Engineer: The target is a head-tail adaptor protein, with this sequence: MKAGLLREILEFREEVKSQDRNGFVSNRYETVLTCKASRRKMSAVADKSGVNAMEQFIGSIIVFQVRNYPAIKENQRVVYRGVEYAIKMIDPQRDNTLVITLEKLNT

The starting antibody Fv is: VH: QVQLQESGPGLVKPSQTLSLTCSFSGFSAPVSALAIGWIRQPSGKGLEWLAYIESDDDKLYNPSLKSRLTISKDTSKNQVSLKITSVTAADTAVYFCARLIQLASDYWGQGTLVTVSS VL: DIQMTQSTSSLSASVGDRVTITCRASQRIDGDLAWYQQKPGKAVKLLIYYAKILQSGVPSRFSGSGSGTDYTLTISSLQQEDFATYFCQQFYNDTFTFGQGTKLEIK

Co-folded model of the target and the binder:
Amino acid sequence: MKAGLLREILEFREEVKSQDRNGFVSNRYETVLTCKASRRKMSAVADKSGVNAMEQFIGSIIVFQVRNYPAIKENQRVVYRGVEYAIKMIDPQRDNTLVITLEKLNT
Amino acid sequence: QVQLQESGPGLVKPSQTLSLTCSFSGFSAPVSALAIGWIRQPSGKGLEWLAYIESDDDKLYNPSLKSRLTISKDTSKNQVSLKITSVTAADTAVYFCARLIQLASDYWGQGTLVTVSS
Amino acid sequence: DIQMTQSTSSLSASVGDRVTITCRASQRIDGDLAWYQQKPGKAVKLLIYYAKILQSGVPSRFSGSGSGTDYTLTISSLQQEDFATYFCQQFYNDTFTFGQGTKLEIK
Repeated sequence: MKAGLLREILEFREEVKSQDRNGFVSNRYETVLTCKASRRKMSAVADKSGVNAMEQFIGSIIVFQVRNYPAIKENQRVVYRGVEYAIKMIDPQRDNTLVITLEKLNT
Repeated sequence: QVQLQESGPGLVKPSQTLSLTCSFSGFSAPVSALAIGWIRQPSGKGLEWLAYIESDDDKLYNPSLKSRLTISKDTSKNQVSLKITSVTAADTAVYFCARLIQLASDYWGQGTLVTVSS
Repeated sequence: DIQMTQSTSSLSASVGDRVTITCRASQRIDGDLAWYQQKPGKAVKLLIYYAKILQSGVPSRFSGSGSGTDYTLTISSLQQEDFATYFCQQFYNDTFTFGQGTKLEIK
């Protein structure tokens, strides 16, 4: 953890339709949650076949643990250090946290 | 349109408590899901960060002012408040609230002037 | 405490000029830096965060660069509306210190 910072910060963003005064509809992503997260390493527990597949994606995949916020949904985007990610998996934990797997978006 | 609006007393006497409120409009998320900070700017001077409150109600305060600052959320009113105790003339400034994204302040209010004078 | 120094307090330039504003940190901040624009009577605007990432809605003539302790904001072709005061801010540690500001004036 960096000196003076307590943990990583994630921004969860959701597509929001908007309609202007003239009736034009536009879609944009707005931040629906800003929260602390803990960076997790990829598990070495994956079996012999699964470990190899995950290692190929390590550069584009990151994993975080967050508190179980009701606002978190799979169709959202996540911003971490200015980079946008898609949520690939949300794995609830017995301690009422979520482990979320993120994949970097190519924009 | 996303907007933040500060509300404050305008004038406060020395030794009293300064109370400020930040209101939000046009945001799709409630204040309980946002990270909000307070910044001030004395006349003709630079910006000074004061306090930060997160979605899980964790708080950070400027260490030089920590003993005098209290930040809180009022989720029923969708507001964030800042209190500064034992004010002096040095607390005269324009006060801003801002939303934080990745710890940067991406939306700021217009600011509200608070003058500490007897 | 991390001091942020903007060595130039005031800078004069003409419309169309390339302008560079500098900011130096008293220690390495690993790109945890934002640039803001302040105009009288208007809300402060975020221009750049994480040293290099342009905020949505900010014109592409603005760019950020730098690493370690030395950071720059560049306006590639100055426009009339760019007349303002510019601040840097570090968010590497919990003091979130701002630079003193650089006022950009039209010649």

Analyst: All structures and binding effects described here are computed predictions, not laboratory measurements.

Engineer: I number each chain sequentially, with H: for heavy, L: for light and no prefix for the target. What happens with H:A29I, H:D58Y and H:I101E together?

Analyst: This mutant is expected to reduce affinity greatly. At the start, H:Ala29 rests against Val32, H:Asp58 forms a salt bridge with Lys36, and H:Ile101 lies against Glu11. The mutant has no reliable placement on the target. Losing a charge pair, crowding Val32 or putting an acid beside Glu11 could each contribute. The start remains the working design.

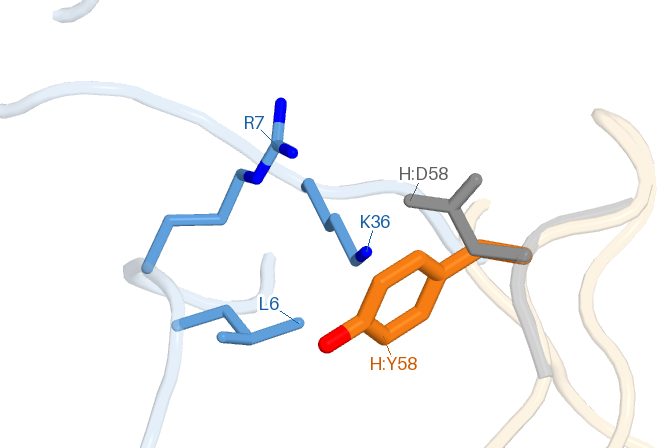
H:D58Y is overlaid on the earlier pose, with the old side chain gray, the new one orange, and target residues Leu6, Arg7 and Lys36 blue. These views use one predicted model apiece and draw its polar contacts as dashes; the description keeps to bonds found in a majority of the models.

Engineer: What about H:R99T, H:L100T and H:I101R, all in CDR-H3?

Analyst: A large reduction in affinity is expected. H:Arg99 and H:Leu100 only graze Thr31 and Thr34, respectively, while H:Ile101 meets Glu11. Arginine might seem a good partner for that acid, but no dependable complex emerges. Replacing three consecutive residues may reshape the loop, and none can be blamed individually.

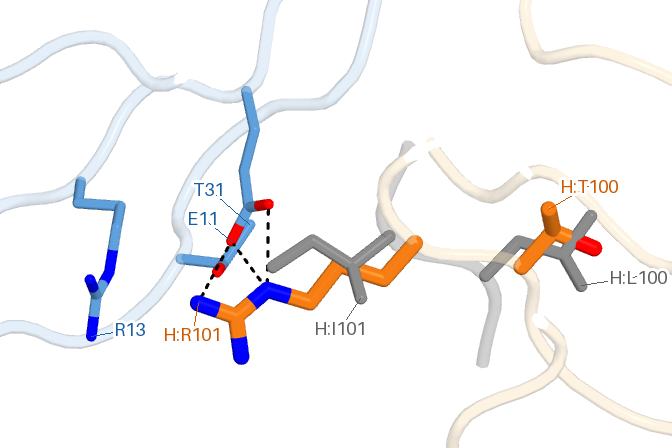
H:I101R and H:L100T are shown with target residues Glu11, Arg13 and Thr31.

Engineer: How does L:Y50E fare in CDR-L2?

Analyst: It is expected to reduce affinity sharply. L:Tyr50 lies against Arg81, and with glutamate the binding arrangement becomes uncertain. An aromatic ring offers arginine a broad surface, which a negative charge apparently cannot replace here.

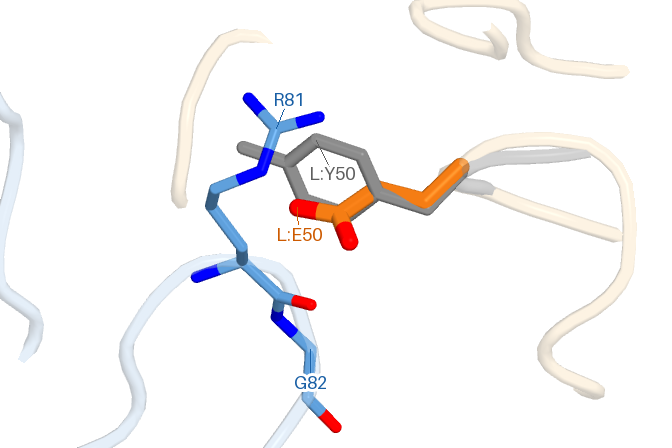
L:Y50E is overlaid on the earlier pose beside target residues Arg81 and Gly82.

Engineer: And H:S55W in CDR-H2?

Analyst: Predicted affinity is much reduced. H:Ser55 hydrogen-bonds to the backbone of Thr34, in a target strand, and the mutant cannot be placed with confidence. Tryptophan removes the hydroxyl and is probably too bulky for such a close approach.

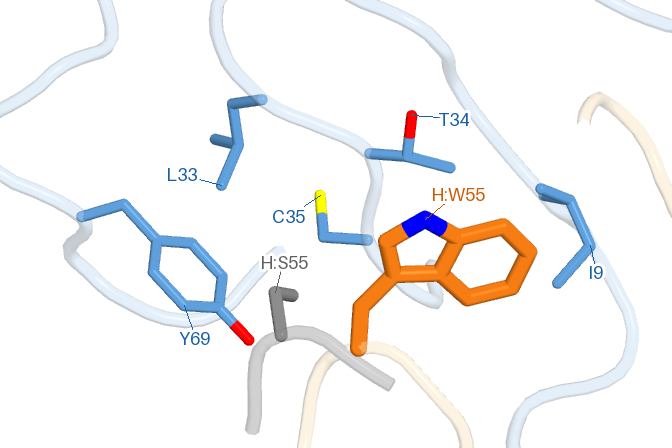
H:S55W appears with target residues Leu33, Thr34, Cys35 and Tyr69.

Engineer: What does L:Y50P do?

Analyst: It too is expected to reduce affinity greatly. The ring that meets Arg81 is gone, and the complex is again uncertain. Proline may also distort the loop, but the missing aromatic surface would account for both proline and glutamate.

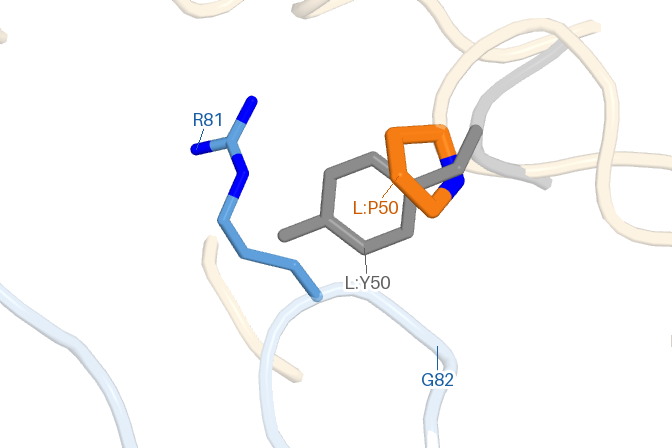
L:Y50P is drawn beside target residues Arg81 and Gly82.

Engineer: How about H:L34V in CDR-H1?

Analyst: This change is expected to enhance affinity, and it enters the working design. H:Leu34 has no consistent target contact, whereas valine brushes Thr31 and Thr34. Elsewhere, H:Gln102 gains a hydrogen bond to Glu11 and loses one to the Val79 backbone, and H:Asp58 loses its packing against Lys36 while keeping the salt bridge. The smaller side chain may let the loops settle differently, since its own light contacts explain little.

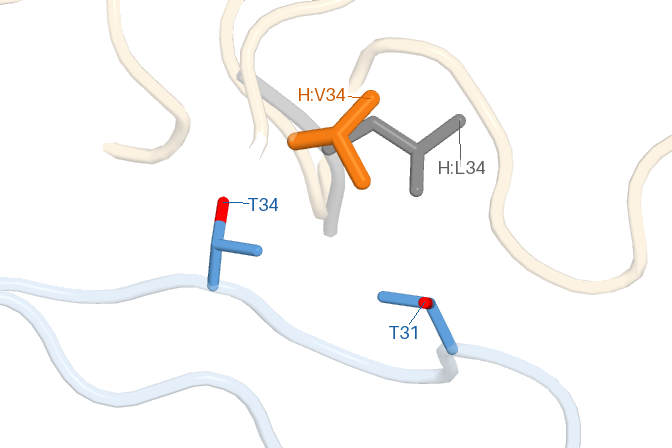
H:L34V is shown with target residues Thr31 and Thr34.

Engineer: On that background, what comes of L:D32Y in CDR-L1?

Analyst: Reduced affinity is expected, so aspartate stays. L:Asp32 forms a salt bridge with Arg81. Tyrosine hydrogen-bonds to that arginine and reaches Leu6, but these contacts seem not to repay the loss of the charge pair.

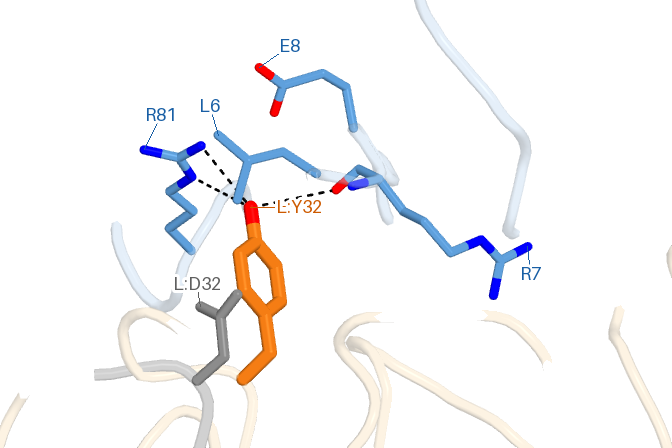
L:D32Y appears among target residues Leu6, Arg7, Glu8 and Arg81.

Engineer: What is the effect of H:S28L in CDR-H1?

Analyst: It is expected to enhance affinity and joins H:L34V in the working design. Serine touches Glu30 and hydrogen-bonds to it. Leucine gives up that bond but lies across Glu30 and Val32. Covering more of this strand with a nonpolar side chain is probably worth more than a hydrogen bond for which water competes.

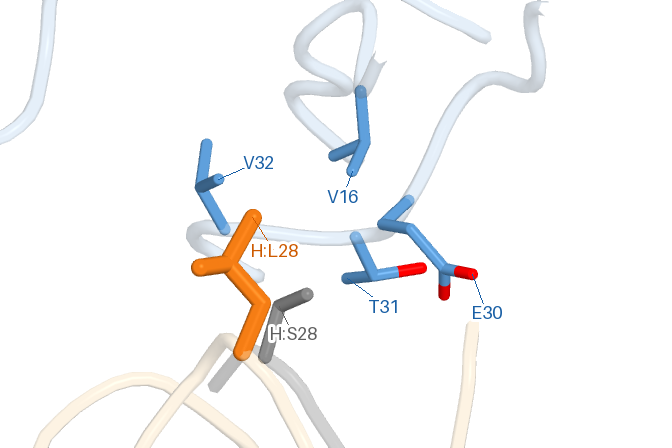
H:S28L is drawn with target residues Val16, Glu30, Thr31 and Val32.

Engineer: And L:I53T in CDR-L2?

Analyst: Predicted affinity is essentially unchanged, and the working design keeps isoleucine. Either side chain sits against Gly82, perhaps because both are branched near the backbone. The framework residue L:Tyr49 gains a hydrogen bond to Arg13, without evident benefit.

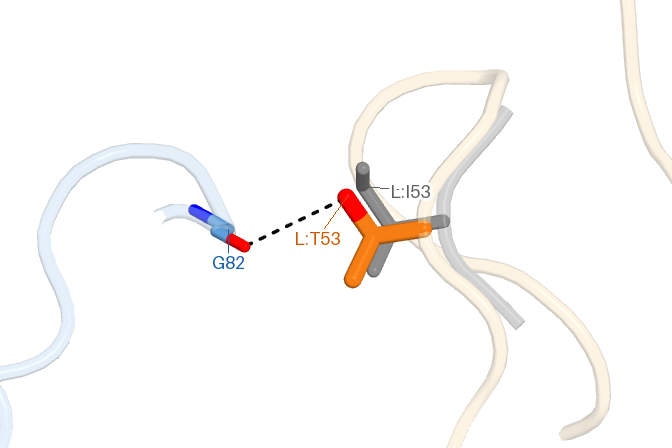
L:I53T is shown next to target residue Gly82.

Engineer: What happens with H:Q102Y in CDR-H3?

Analyst: That is expected to reduce affinity substantially. Tyrosine preserves glutamine's hydrogen bond to Glu11 and its packing against Glu11 and Val79. What disappears is the hydrogen bonding to the backbone of Arg81 and Gly82. This suggests that the amide, which can both donate and accept hydrogen bonds, fits the target loop in a way the ring cannot.

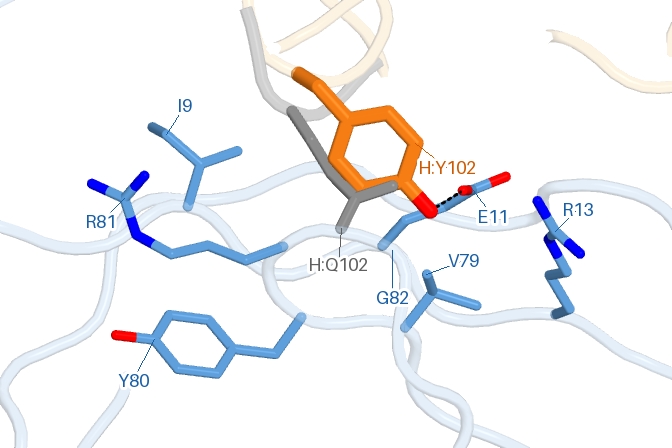
H:Q102Y appears with target residues Glu11, Val79, Arg81 and Gly82.

Engineer: How does the combination of H:S55Y, H:D58G and H:I101L do?

Analyst: The prediction is a large reduction in affinity. In the working design, H:Ser55 bonds to the Thr34 backbone, H:Asp58 pairs with Lys36, and H:Ile101 contacts Glu11 and Thr31. The mutant's placement is too uncertain to give new contacts. Crowding at H:55 would echo the tryptophan mutant, but the lost charge or altered branching could also matter.

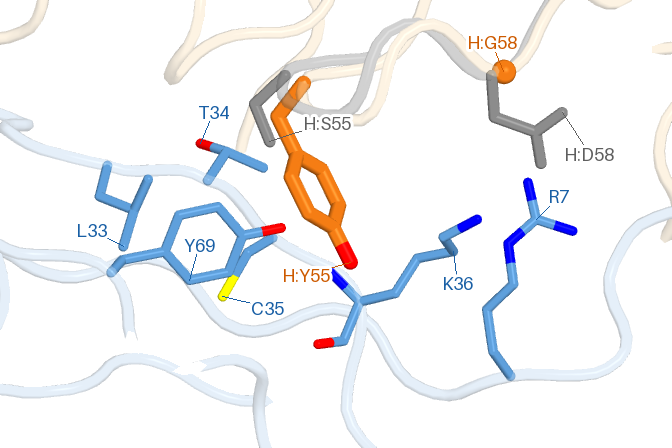
H:S55Y and H:D58G are overlaid on the earlier pose near target residues Arg7, Thr34, Lys36 and Tyr69.

Engineer: What about H:D56F in CDR-H2?

Analyst: Affinity is expected to be greatly reduced. H:Asp56 makes salt bridges with Lys36 and Arg67, and phenylalanine yields no trustworthy complex. A bulky, uncharged ring is probably a poor match for this positive patch.

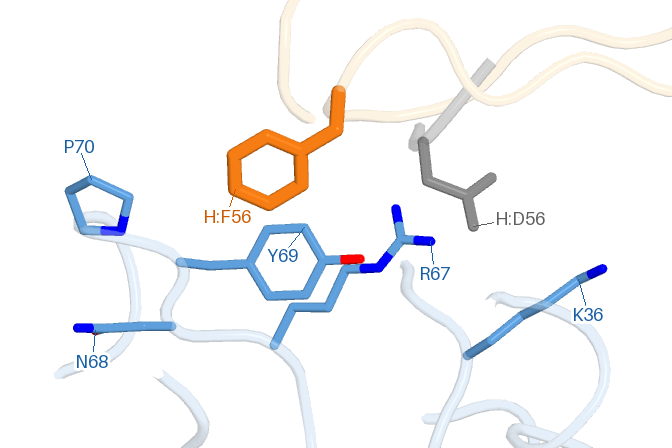
H:D56F is drawn with target residues Lys36, Arg67 and Tyr69.

Engineer: Back in CDR-H1, what does H:L28G give?

Analyst: It is expected to reduce affinity steeply, so leucine stays. Where leucine covers Glu30 and Val32, glycine makes no lasting contact. That supports the idea that side-chain coverage matters here, although added loop flexibility may contribute.

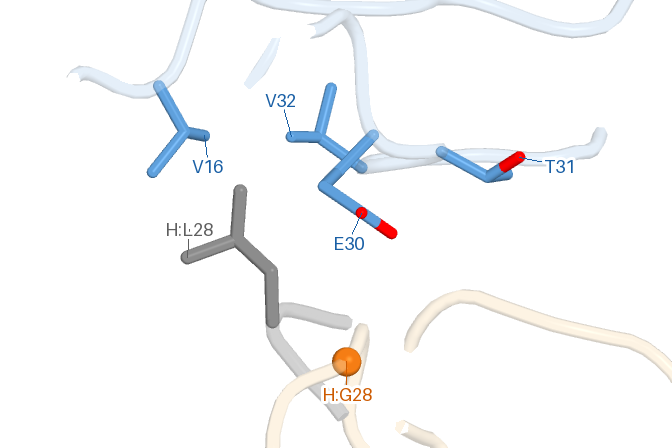
H:L28G is shown with target residues Val16, Glu30, Thr31 and Val32.

Engineer: And L:Y92H in CDR-L3?

Analyst: No appreciable shift in affinity is expected, and tyrosine is retained. In the working design it only skims Leu5, while histidine makes a similarly faint contact with Arg7. Trading one marginal contact for another seems to matter little.

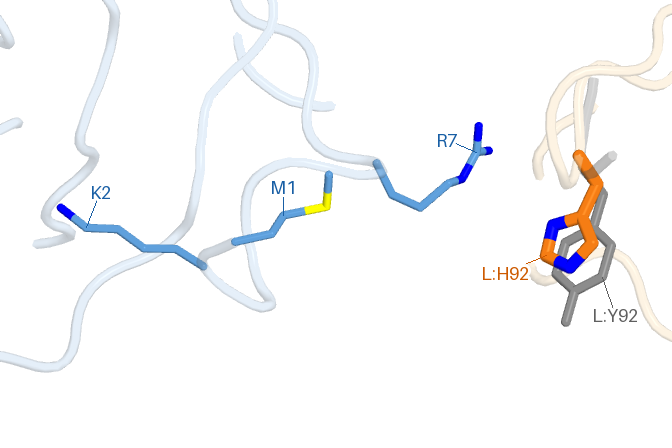
L:Y92H appears near target residues Met1, Lys2 and Arg7.

Engineer: How does H:R99H fare on its own?

Analyst: This mutant is expected to reduce affinity severely. H:Arg99 hardly reaches Thr31, yet histidine leaves the binding geometry unresolved. The target contacts do not explain so large an effect. Arginine may help shape CDR-H3, which would also fit the earlier mutant containing H:R99T.

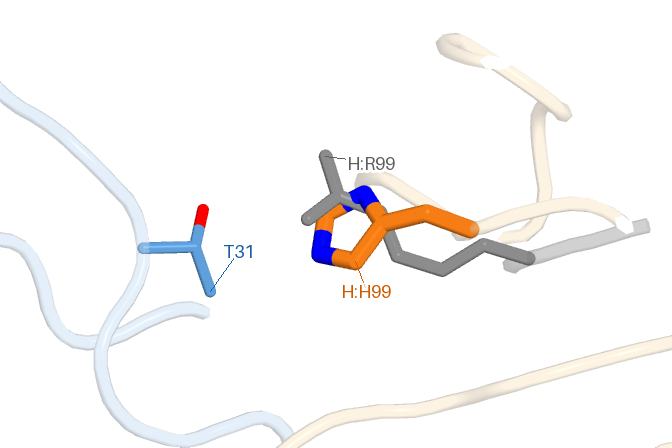
H:R99H is drawn beside target residue Thr31.

Engineer: What about H:E54D, H:L100I and L:I53T together?

Analyst: They are expected to enhance affinity, and all three enter the working design. In CDR-H2, H:Asp54 keeps the salt bridge to Lys36 but loses glutamate's packing there and its bridge to Arg7. H:Ile100 grazes Thr34 as leucine does, and L:Thr53 still meets Gly82.

The gains lie elsewhere: H:Tyr52 contacts Leu6, H:Asp58 contacts Leu5, and H:Asp56 hydrogen-bonds to Tyr69. CDR-H2 may therefore sit more snugly. L:I53T is neutral alone, which hints at the heavy-chain changes, but neither of those is isolated.

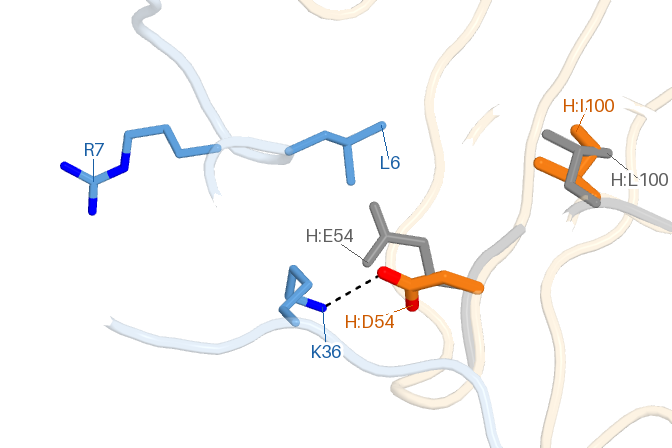
H:E54D and H:L100I are shown with target residues Leu6, Arg7 and Lys36.

Engineer: What follows from H:Q102F, L:D30Y and L:D94N?

Analyst: Much reduced affinity is expected. H:Phe102 stays against Glu11 and Val79 but loses the hydrogen bonds to Glu11 and the backbone of Arg81 and Gly82. In CDR-L1, L:Tyr30 bonds to Arg81 through its own backbone, just as aspartate does. In CDR-L3, L:Asp94 touches Gly4 and Leu5 and bonds to the backbone of Leu5 and Leu6, whereas asparagine merely rests against Leu6.

H:Asp58 and H:Leu60 also lose contact with Leu5, and L:Thr53 with Gly82. The missing hydrogen bonds at H:102 and L:94 are plausible causes, though their shares cannot be separated.

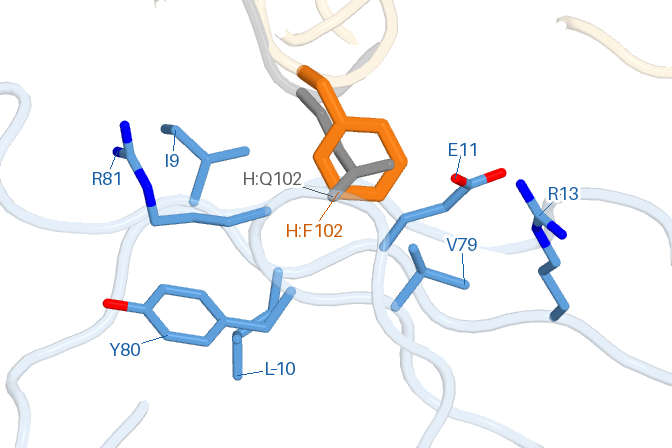
H:Q102F appears with target residues Ile9, Glu11, Val79 and Arg81.

Engineer: And H:Q102P alone?

Analyst: It is expected to reduce affinity by a wide margin. Proline touches Ile9, Leu10, Glu11 and Thr34 but makes none of glutamine's hydrogen bonds. Contact is also lost between H:Tyr52 and Leu6, H:Asp58 and Leu5, and H:Ile101 and Thr31. Tyrosine, phenylalanine and proline all forfeit the bonds to the Arg81 and Gly82 backbone, which packing apparently cannot make up for.

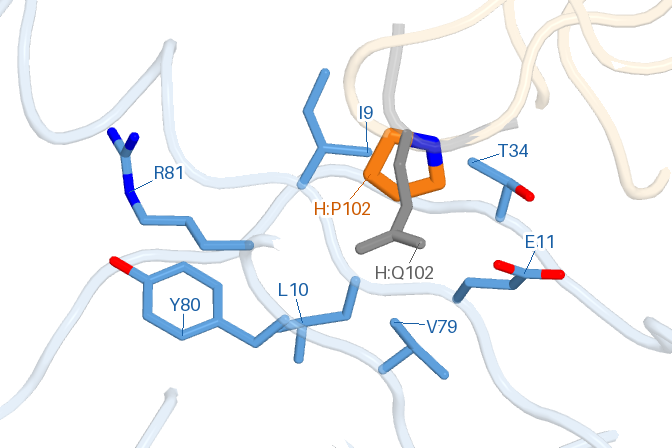
H:Q102P is drawn with target residues Ile9, Leu10, Glu11 and Thr34.

Engineer: Which design ranks best overall?

Analyst: The working design carrying H:S28L, H:L34V, H:E54D, H:L100I and L:I53T. Together these changes are expected to enhance affinity greatly over the start, and the interface is predicted with confidence. Its sequence is: VH: QVQLQESGPGLVKPSQTLSLTCSFSGFLAPVSAVAIGWIRQPSGKGLEWLAYIDSDDDKLYNPSLKSRLTISKDTSKNQVSLKITSVTAADTAVYFCARIIQLASDYWGQGTLVTVSS VL: DIQMTQSTSSLSASVGDRVTITCRASQRIDGDLAWYQQKPGKAVKLLIYYAKTLQSGVPSRFSGSGSGTDYTLTISSLQQEDFATYFCQQFYNDTFTFGQGTKLEIK

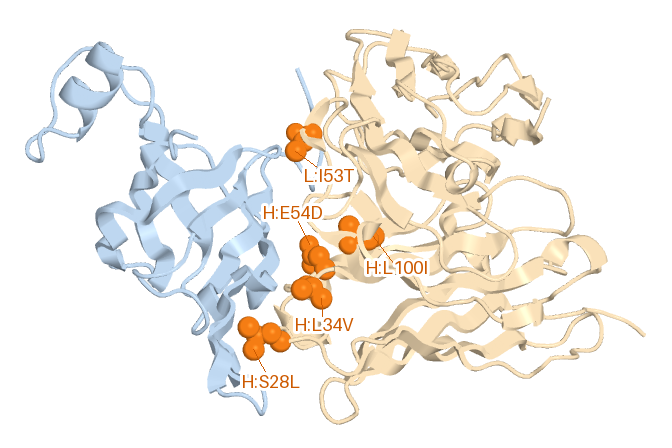
The whole complex shows the target in pale blue and the binder in pale orange, with side chains that differ from the start as orange spheres.

Engineer: What does this target want from a binder?

Analyst: Along the target strand from Glu30 to Thr34, the predictions favor nonpolar coverage by leucine at H:28, a small hydrogen-bonding serine at H:55, and valine over leucine at H:34. Around Lys36 and Arg67 they favor acidic side chains at H:54, H:56 and H:58, with the clearest evidence for H:Asp56.

At the Arg81 and Gly82 loop, they favor glutamine at H:102 to bond with the backbone, an aromatic ring at L:50 and a negative charge at L:32. Near the target's N-terminus, H:Tyr52, H:Leu60, L:Asp94 and L:Phe96 gather around Leu5 and Leu6 in the modelled complex, though none is varied alone. L:53 tolerates threonine, and L:92 tolerates histidine in the background where it is tried.

The predictions argue against bulky rings at H:55 or H:56, glycine at H:28, glutamate or proline at L:50, and giving up the hydrogen bonds of H:Gln102 for packing. They also favor keeping H:Arg99, despite how little of the target it touches.